A binder for Maeo_0138, a protein from Methanococcus aeolicus, had to meet different kinds of chemistry within one site: an acidic helical face, hydrophobic loops, and strands with backbone groups available for hydrogen bonding. Covering polar groups strips away their water, so a binder must offer them new partners while also fitting the nonpolar surface nearby.

Target sequence: MEKLSFEEGKFAVKFARINIECYLSGVHYVVDDLPPIFKKPRGVFTTLYTYPKRNLRGCIGIPEPVMPLIDALKEASISASVDDPRFPPVGRMELRDITIEISILTPPKLVEANSPADYLEKIKVGRDGLIIEYGTYRGLLLPQVPIEHNWDIGEYLANLCLKAGLPVDTWIKKKVNIYSFESQIFKELSPNGKIVEEK

Starting nanobody: EVQLVESGGGLVQAGGSLRLSCAASGFTVSDYEMGWYRQAPGKQRVVVASIMRRGRLNYANSVKGRFTISRDNAKNTVYLQMNSLKPEDTAVYYCARYIPGGKTWSYSWGQGTQVTVSS

The two are predicted to dock like this:
Amino acid sequence: MEKLSFEEGKFAVKFARINIECYLSGVHYVVDDLPPIFKKPRGVFTTLYTYPKRNLRGCIGIPEPVMPLIDALKEASISASVDDPRFPPVGRMELRDITIEISILTPPKLVEANSPADYLEKIKVGRDGLIIEYGTYRGLLLPQVPIEHNWDIGEYLANLCLKAGLPVDTWIKKKVNIYSFESQIFKELSPNGKIVEEK
Amino acid sequence: EVQLVESGGGLVQAGGSLRLSCAASGFTVSDYEMGWYRQAPGKQRVVVASIMRRGRLNYANSVKGRFTISRDNAKNTVYLQMNSLKPEDTAVYYCARYIPGGKTWSYSWGQGTQVTVSS
Repeated sequence: MEKLSFEEGKFAVKFARINIECYLSGVHYVVDDLPPIFKKPRGVFTTLYTYPKRNLRGCIGIPEPVMPLIDALKEASISASVDDPRFPPVGRMELRDITIEISILTPPKLVEANSPADYLEKIKVGRDGLIIEYGTYRGLLLPQVPIEHNWDIGEYLANLCLKAGLPVDTWIKKKVNIYSFESQIFKELSPNGKIVEEK
Repeated sequence: EVQLVESGGGLVQAGGSLRLSCAASGFTVSDYEMGWYRQAPGKQRVVVASIMRRGRLNYANSVKGRFTISRDNAKNTVYLQMNSLKPEDTAVYYCARYIPGGKTWSYSWGQGTQVTVSS
């Protein structure tokens, strides 16, 4: 799976901050000389936290690789700041008290399975995010979700089905497609401060 | 039960126009990000346009200035007005609902409607 280098991840976080600042100030931000990986389709999430309390302030993503990473990042960063229905839009001066976290998803790969039992063997809770596809139904869960809920693999797959609007046992009873991916997380430790990759 | 039913596709001459409709049931369109996607034969499904809950719009570069996404909350319907159509716009067009929420996401998709642009 193609992963970003630390420098590419740092670029993504810095871009997101500048992009939000420009948007809130009514200015256009145009970037030249993108690293090639940003031209490839990728899923991305932007998460905003208050600083120093670290309360969730916004979290919006474009989870599937339906546009180039740079365009997805541009859209997700703005949406997390002003389009998360759980929160009022971020104020221009408020951004000084916010840290940015960027989650970049590896390209999804089909999990090859001859039977439902193969999923139990091949999927690792905590490592793998999942997409289920059945007919026109699709659902996605990020790798951290089953950890946060303390789900085993069976519970993870059942909830993935529910997320797609499917019966909880669809992954057992029907021929489904399940794709796995991983997430790289790059974040600021303080507003506009040091950027690290979360391991 | 959530349903998205696309209509309005068809055969049209280059330079022509079509209006696609996505009738939604089982949810309120204004509560969600809604989008139009397209898939040409042998190609990956890609975004065309989206409309956010609060009305902000996003367009793929290839359709800016030619296509307009909108919604009619009274009819619970999302539209794609397609003008100045090109043969490259030939594809099956799908309506989708995003469900944002923390670190989980899903799409609901319609069945698609074929748009064919002849030269």

All structures and effects came from a structure prediction model, and binding was never measured. Numbering is sequential along each chain and follows no antibody scheme.

At the start, the binder's CDR2 faced the helix bearing target E75 and D83, its CDR3 ran along target R138 to L142, and its framework rested on target V66 and M67. Each variant was built from, and compared with, the best design so far, called the parent sequence.

## Variant 1: M52E

The CDR2 mutation M52E was predicted to impair binding severely. Methionine had lain against target E75 and D83, and with glutamate the binder could not be placed reliably. Repulsion was the likely cause, since the mutation added a carboxylate beside the target's own.

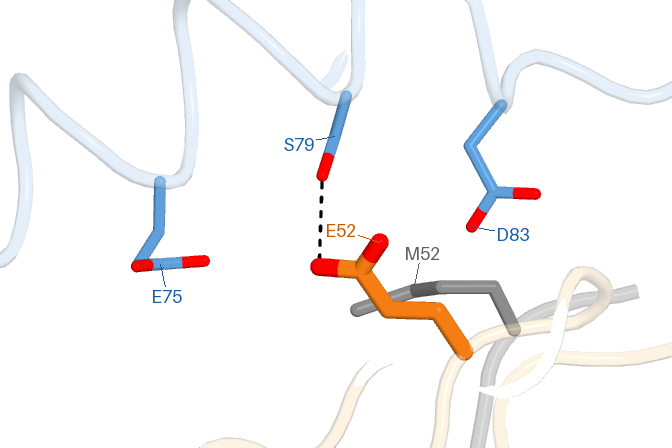
M52E near target E75, S79 and D83, with the old side chain gray, the new one orange and target residues blue. Dashes in these pictures mark polar contacts in a single prediction; only those that persist from model to model count as bonds in the text.

## Variant 2: R54Y

R54Y, also in CDR2, ranked slightly lower. Arginine had donated hydrogen bonds to the backbone of target V82 and F87, whereas tyrosine merely leaned on target D83. A long, flexible donor probably suited these backbone carbonyls better than a ring.

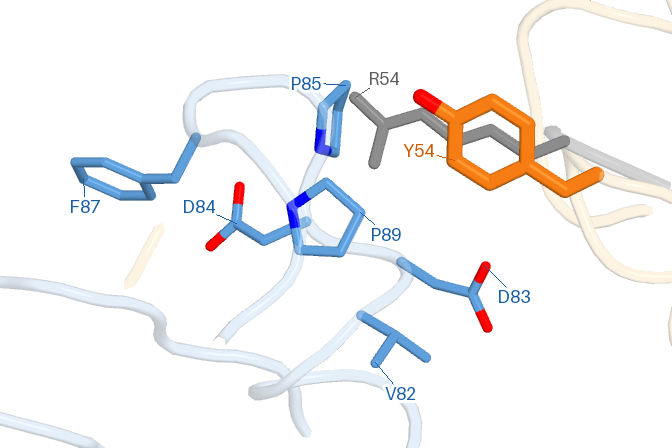
R54Y beside target V82, D83 and F87.

## Variant 3: M52F

M52F left the ranking essentially unchanged. Phenylalanine touched target E75 and D83 just as methionine had. The position apparently had room for an aromatic group, though neither neutral side chain complemented the acids.

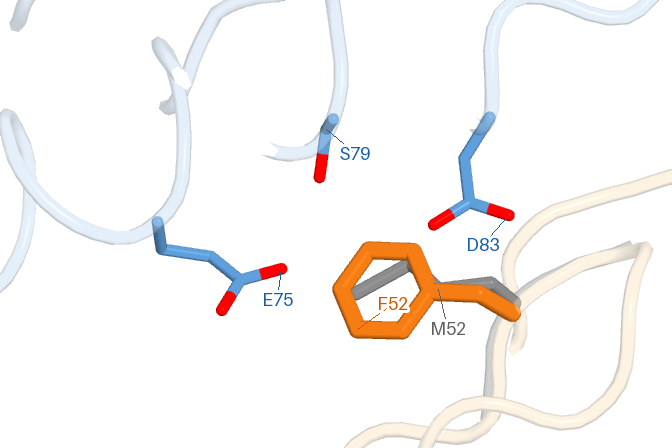
M52F next to target E75, S79 and D83.

## Variant 4: R54W, R56H and N58R

The calculation strongly disfavored the CDR2 combination R54W, R56H and N58R. In the parent sequence, R54 bonded to target backbone, R56 formed salt bridges with target E75 and D83, and N58 touched E75. The variant gave no trustworthy arrangement of the complex, and the loss could not be assigned to any one mutation.

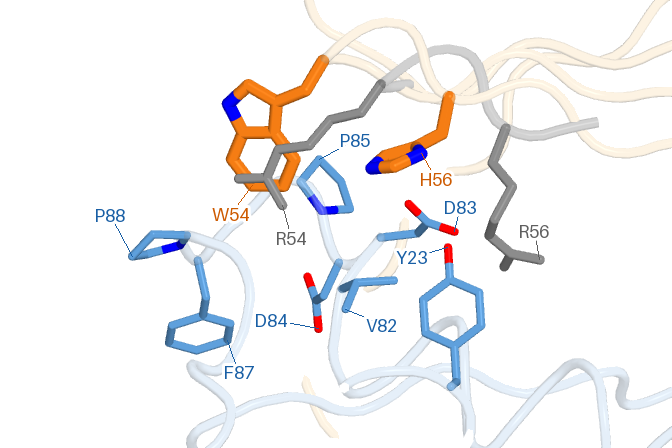
R54W and R56H among target Y23, V82, D83 and F87.

## Variant 5: R56H

On its own, R56H ranked lower. Besides its salt bridges, arginine had hydrogen-bonded to target S79 and lain along target Y23 and I78. Histidine, shorter and mostly neutral, kept only the Y23 contact. Binder E33 now bonded to S79 but sat close to target E75 and D83, which may have added repulsion.

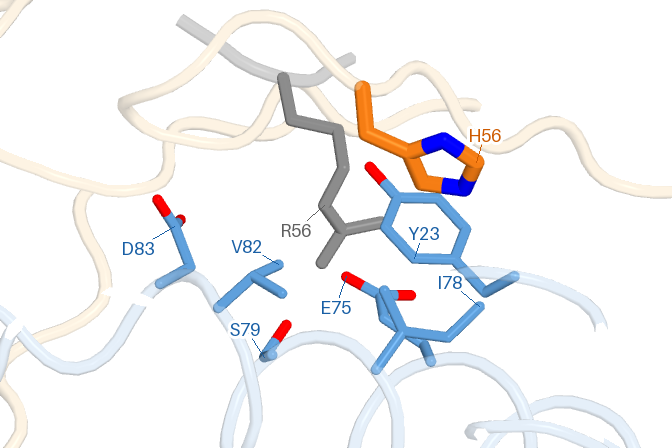
R56H facing target Y23, E75, S79 and D83.

## Variant 6: K103H

In CDR3, K103H was predicted to improve binding and entered the parent sequence. Histidine preserved the backbone hydrogen bond with target L142 and the packing against L142 and Q144. It exchanged lysine's salt bridge to target E148 for a hydrogen bond to Q144. Exposed salt bridges often contribute little, which could explain why the trade paid.

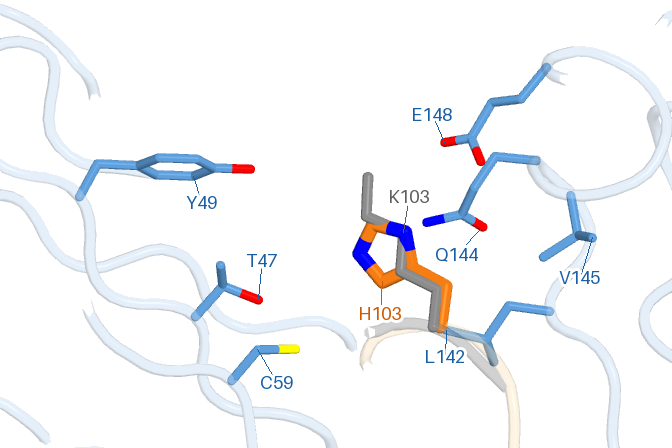
K103H near target L142, Q144 and E148.

## Variant 7: P100N

The calculation was indifferent to P100N, which was not retained. This CDR3 proline had rested on target I60, while asparagine bonded to the backbone of target G61. Binder G102 gained a backbone bond with target C59, and binder S106 lost its bond to target K163. Gains and losses seemed to cancel.

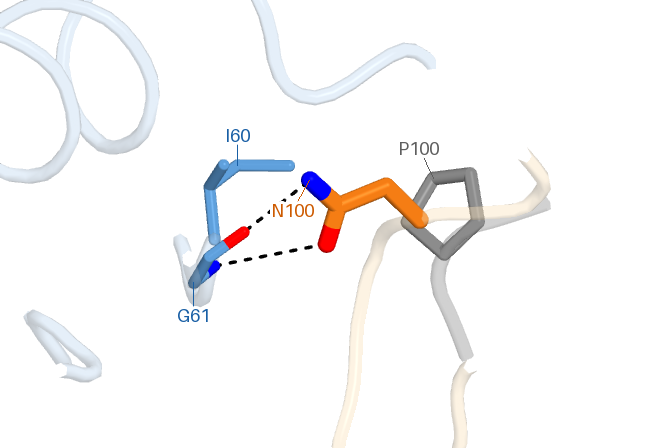
P100N beside target I60 and G61.

## Variant 8: R53Y

With R53Y in CDR2, the design ranked far higher and became the parent sequence. Arginine had touched only target P85 and formed no salt bridge despite the nearby acids. Tyrosine spread across target D83, D84 and P85, suggesting that a broad, flat surface mattered more here than positive charge.

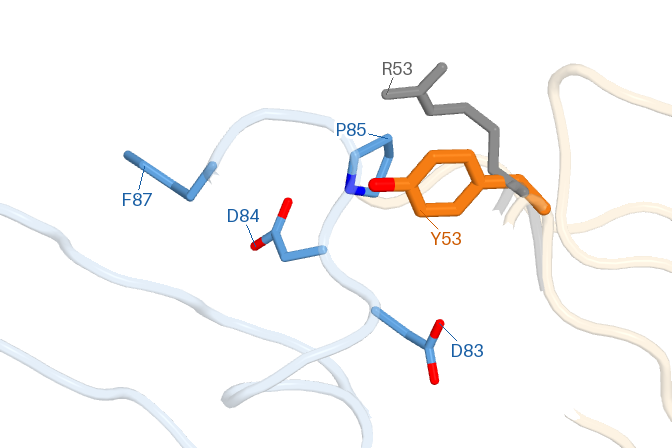
R53Y against target D83, D84 and P85.

## Variant 9: N58Y, G102Y and Y107V

Together, N58Y, G102Y and Y107V ranked level with the parent sequence, which stayed in place. Binder Y58 kept the contact with target E75 and added M67. In CDR3, Y102 reached target Y49, L56 and C59 from a position where glycine had made little contact. Binder V107 kept the backbone bond to target R138 but lost tyrosine's hold on target E64. Opposing effects may have been hidden in the total.

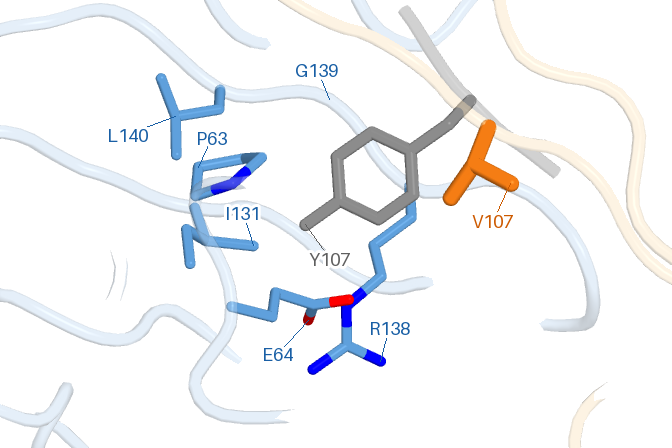
Y107V near target E64 and R138.

## Variant 10: S106W

A large drop in predicted binding followed S106W in CDR3. Serine had hydrogen-bonded to the backbone of target K163, and tryptophan only pressed against that residue. Framework contacts with target P65 and V66 were also lost, so the bulky ring may have disturbed the seating of the whole binder.

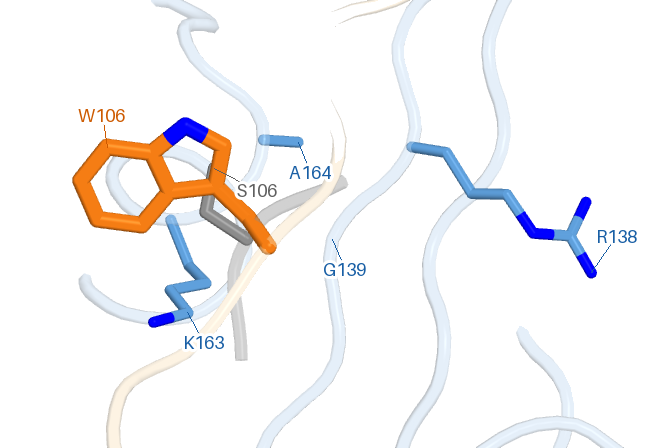
S106W beside target R138, G139 and K163.

## Variant 11: H103I

H103I was heavily disfavored. Isoleucine touched target Q144, V145 and E148, but the hydrogen bond to Q144 and the backbone pairing with target L142 both disappeared. A branched hydrocarbon cannot satisfy polar neighbors, and it probably also displaced the CDR3 backbone.

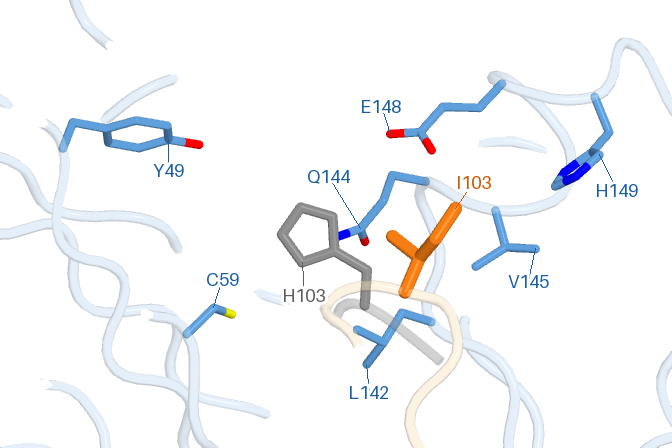
H103I among target L142, Q144, V145 and E148.

## Variant 12: R56I

R56I ranked far lower. Arginine's network with target Y23, E75, I78, S79 and D83 shrank to simple contact with E75, and the binder shifted on the target. Taken with R56H, this suggested that the position needed arginine's reach and charge.

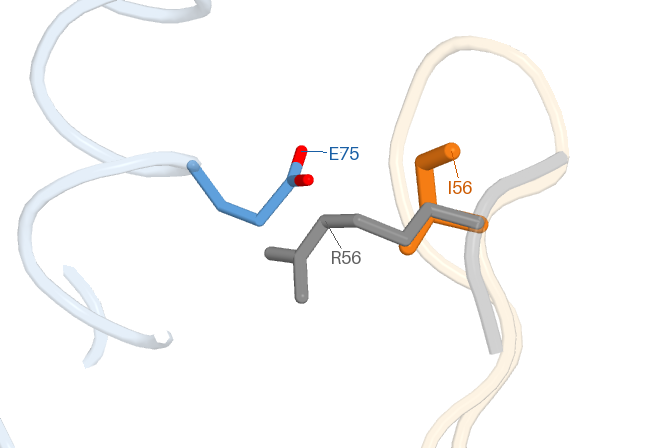
R56I near target E75, with the old binder laid onto the new pose.

## Variant 13: G102P

G102P was predicted to impair binding greatly. Glycine had only grazed target F45, C59 and R86. Proline met target L56, but the framework lost contacts with target P65 and V66. Because proline restricts the backbone, it may have forced CDR3 into a less suitable shape.

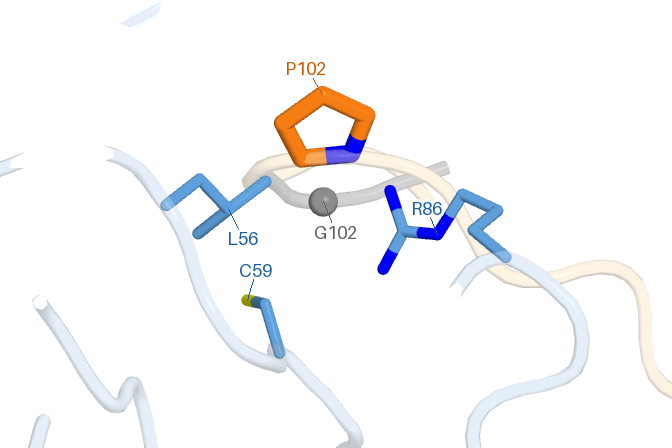
G102P next to target L56, C59 and R86.

## Variant 14: G102E

The calculation disfavored G102E. Glutamate hydrogen-bonded to target Y49 and touched target L56, neither of which glycine had reached. However, binder V47 lost its backbone pairing with target V66, and binder Q44 its bond to target P65. The local gain seemed to carry a greater cost elsewhere.

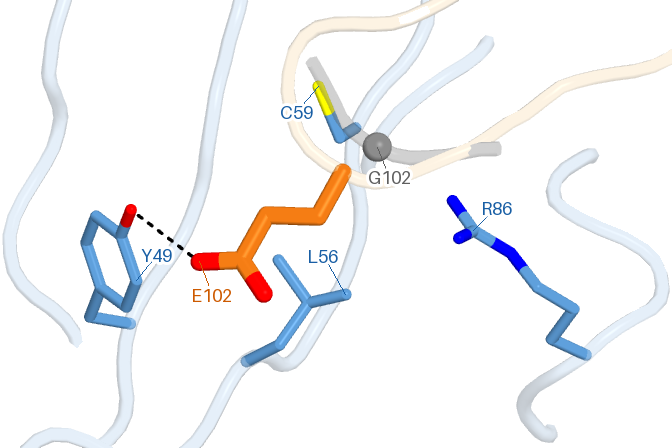
G102E near target Y49 and L56.

## Variant 15: G102Y

G102Y alone ranked below the parent sequence. Like glutamate, tyrosine bonded to target Y49 and lay against L56, while binder Q44, Y98 and T104 lost contacts with target P65, P63 and V145, respectively. Every single substitution tried for this glycine ranked lower, perhaps because a side chain here required adjustments across the interface.

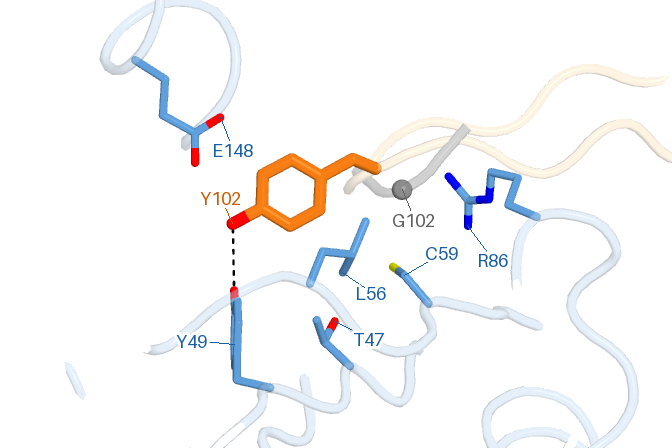
G102Y beside target Y49, L56 and C59.

## Variant 16: Y107W

Y107W made no appreciable difference to predicted binding and was not carried forward. Tryptophan retained the hydrogen bonds to target E64 and the R138 backbone, and also covered target P63, I131, G139 and L140. Binder H103 and S106 lost bonds to target Q144 and K163, possibly offsetting the extra surface.

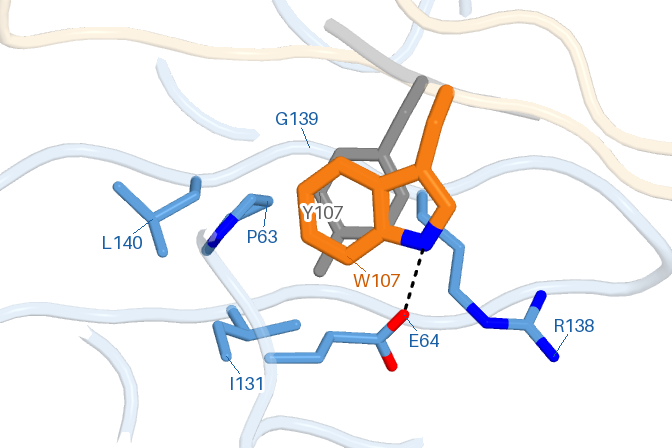
Y107W among target P63, E64, I131 and R138.

## Variant 17: M52K, N58Y and G102Y

Combining M52K, N58Y and G102Y was predicted to improve binding, and all three were kept. Where methionine had touched only target D83 in the parent sequence, K52 added a salt bridge to target E75. Binder Y58 covered target M67 and E75, and Y102 engaged target Y49 and L56. A benefit from lysine would fit the results for glutamate and phenylalanine at position 52, but M52K was never tested alone, so the gain belonged to the set.

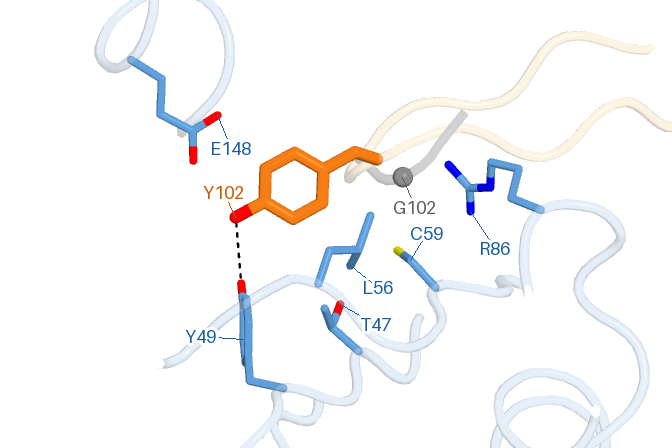
G102Y with target Y49, L56 and C59 nearby.

## The best design and its lessons

Variant 17 was the best overall and ranked far above the start. It carried M52K, R53Y, N58Y, G102Y and K103H.

Final sequence: EVQLVESGGGLVQAGGSLRLSCAASGFTVSDYEMGWYRQAPGKQRVVVASIKYRGRLYYANSVKGRFTISRDNAKNTVYLQMNSLKPEDTAVYYCARYIPGYHTWSYSWGQGTQVTVSS

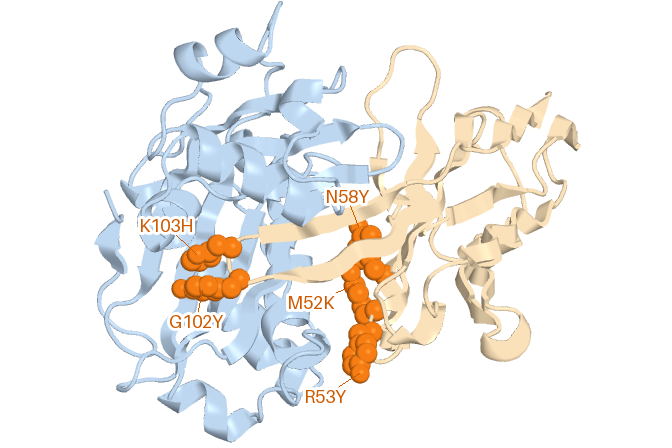
The whole final complex, with the target pale blue, the binder pale orange and side chains that differ from the start as orange spheres.

Against the acidic helix, the predictions favored a CDR2 with precisely placed positive charge: R56 bridging target E75 and D83 and, by a slight margin, R54 bonding to target backbone. At binder position 53 they much preferred tyrosine, lying on target P85. Binder K52, Y58 and Y102 were favored as a group, while glycine outranked each lone replacement at 102.

Along the strands, the favored designs paired the backbone of binder residues 103, 105 and 107 with target L142, L140 and R138. Position 103 did best with a hydrogen-bonding histidine and 106 with a small, polar serine, while 107 accepted tyrosine or tryptophan. Binder W105, Y37 and V47 supplied hydrophobic contact but were never varied.

The predictions argued against an acid at binder position 52, a shorter neutral residue at 56, proline at 102, a branched hydrocarbon at 103 and a bulky ring at 106. They generally favored new contacts only when the existing backbone pairing and framework seating survived.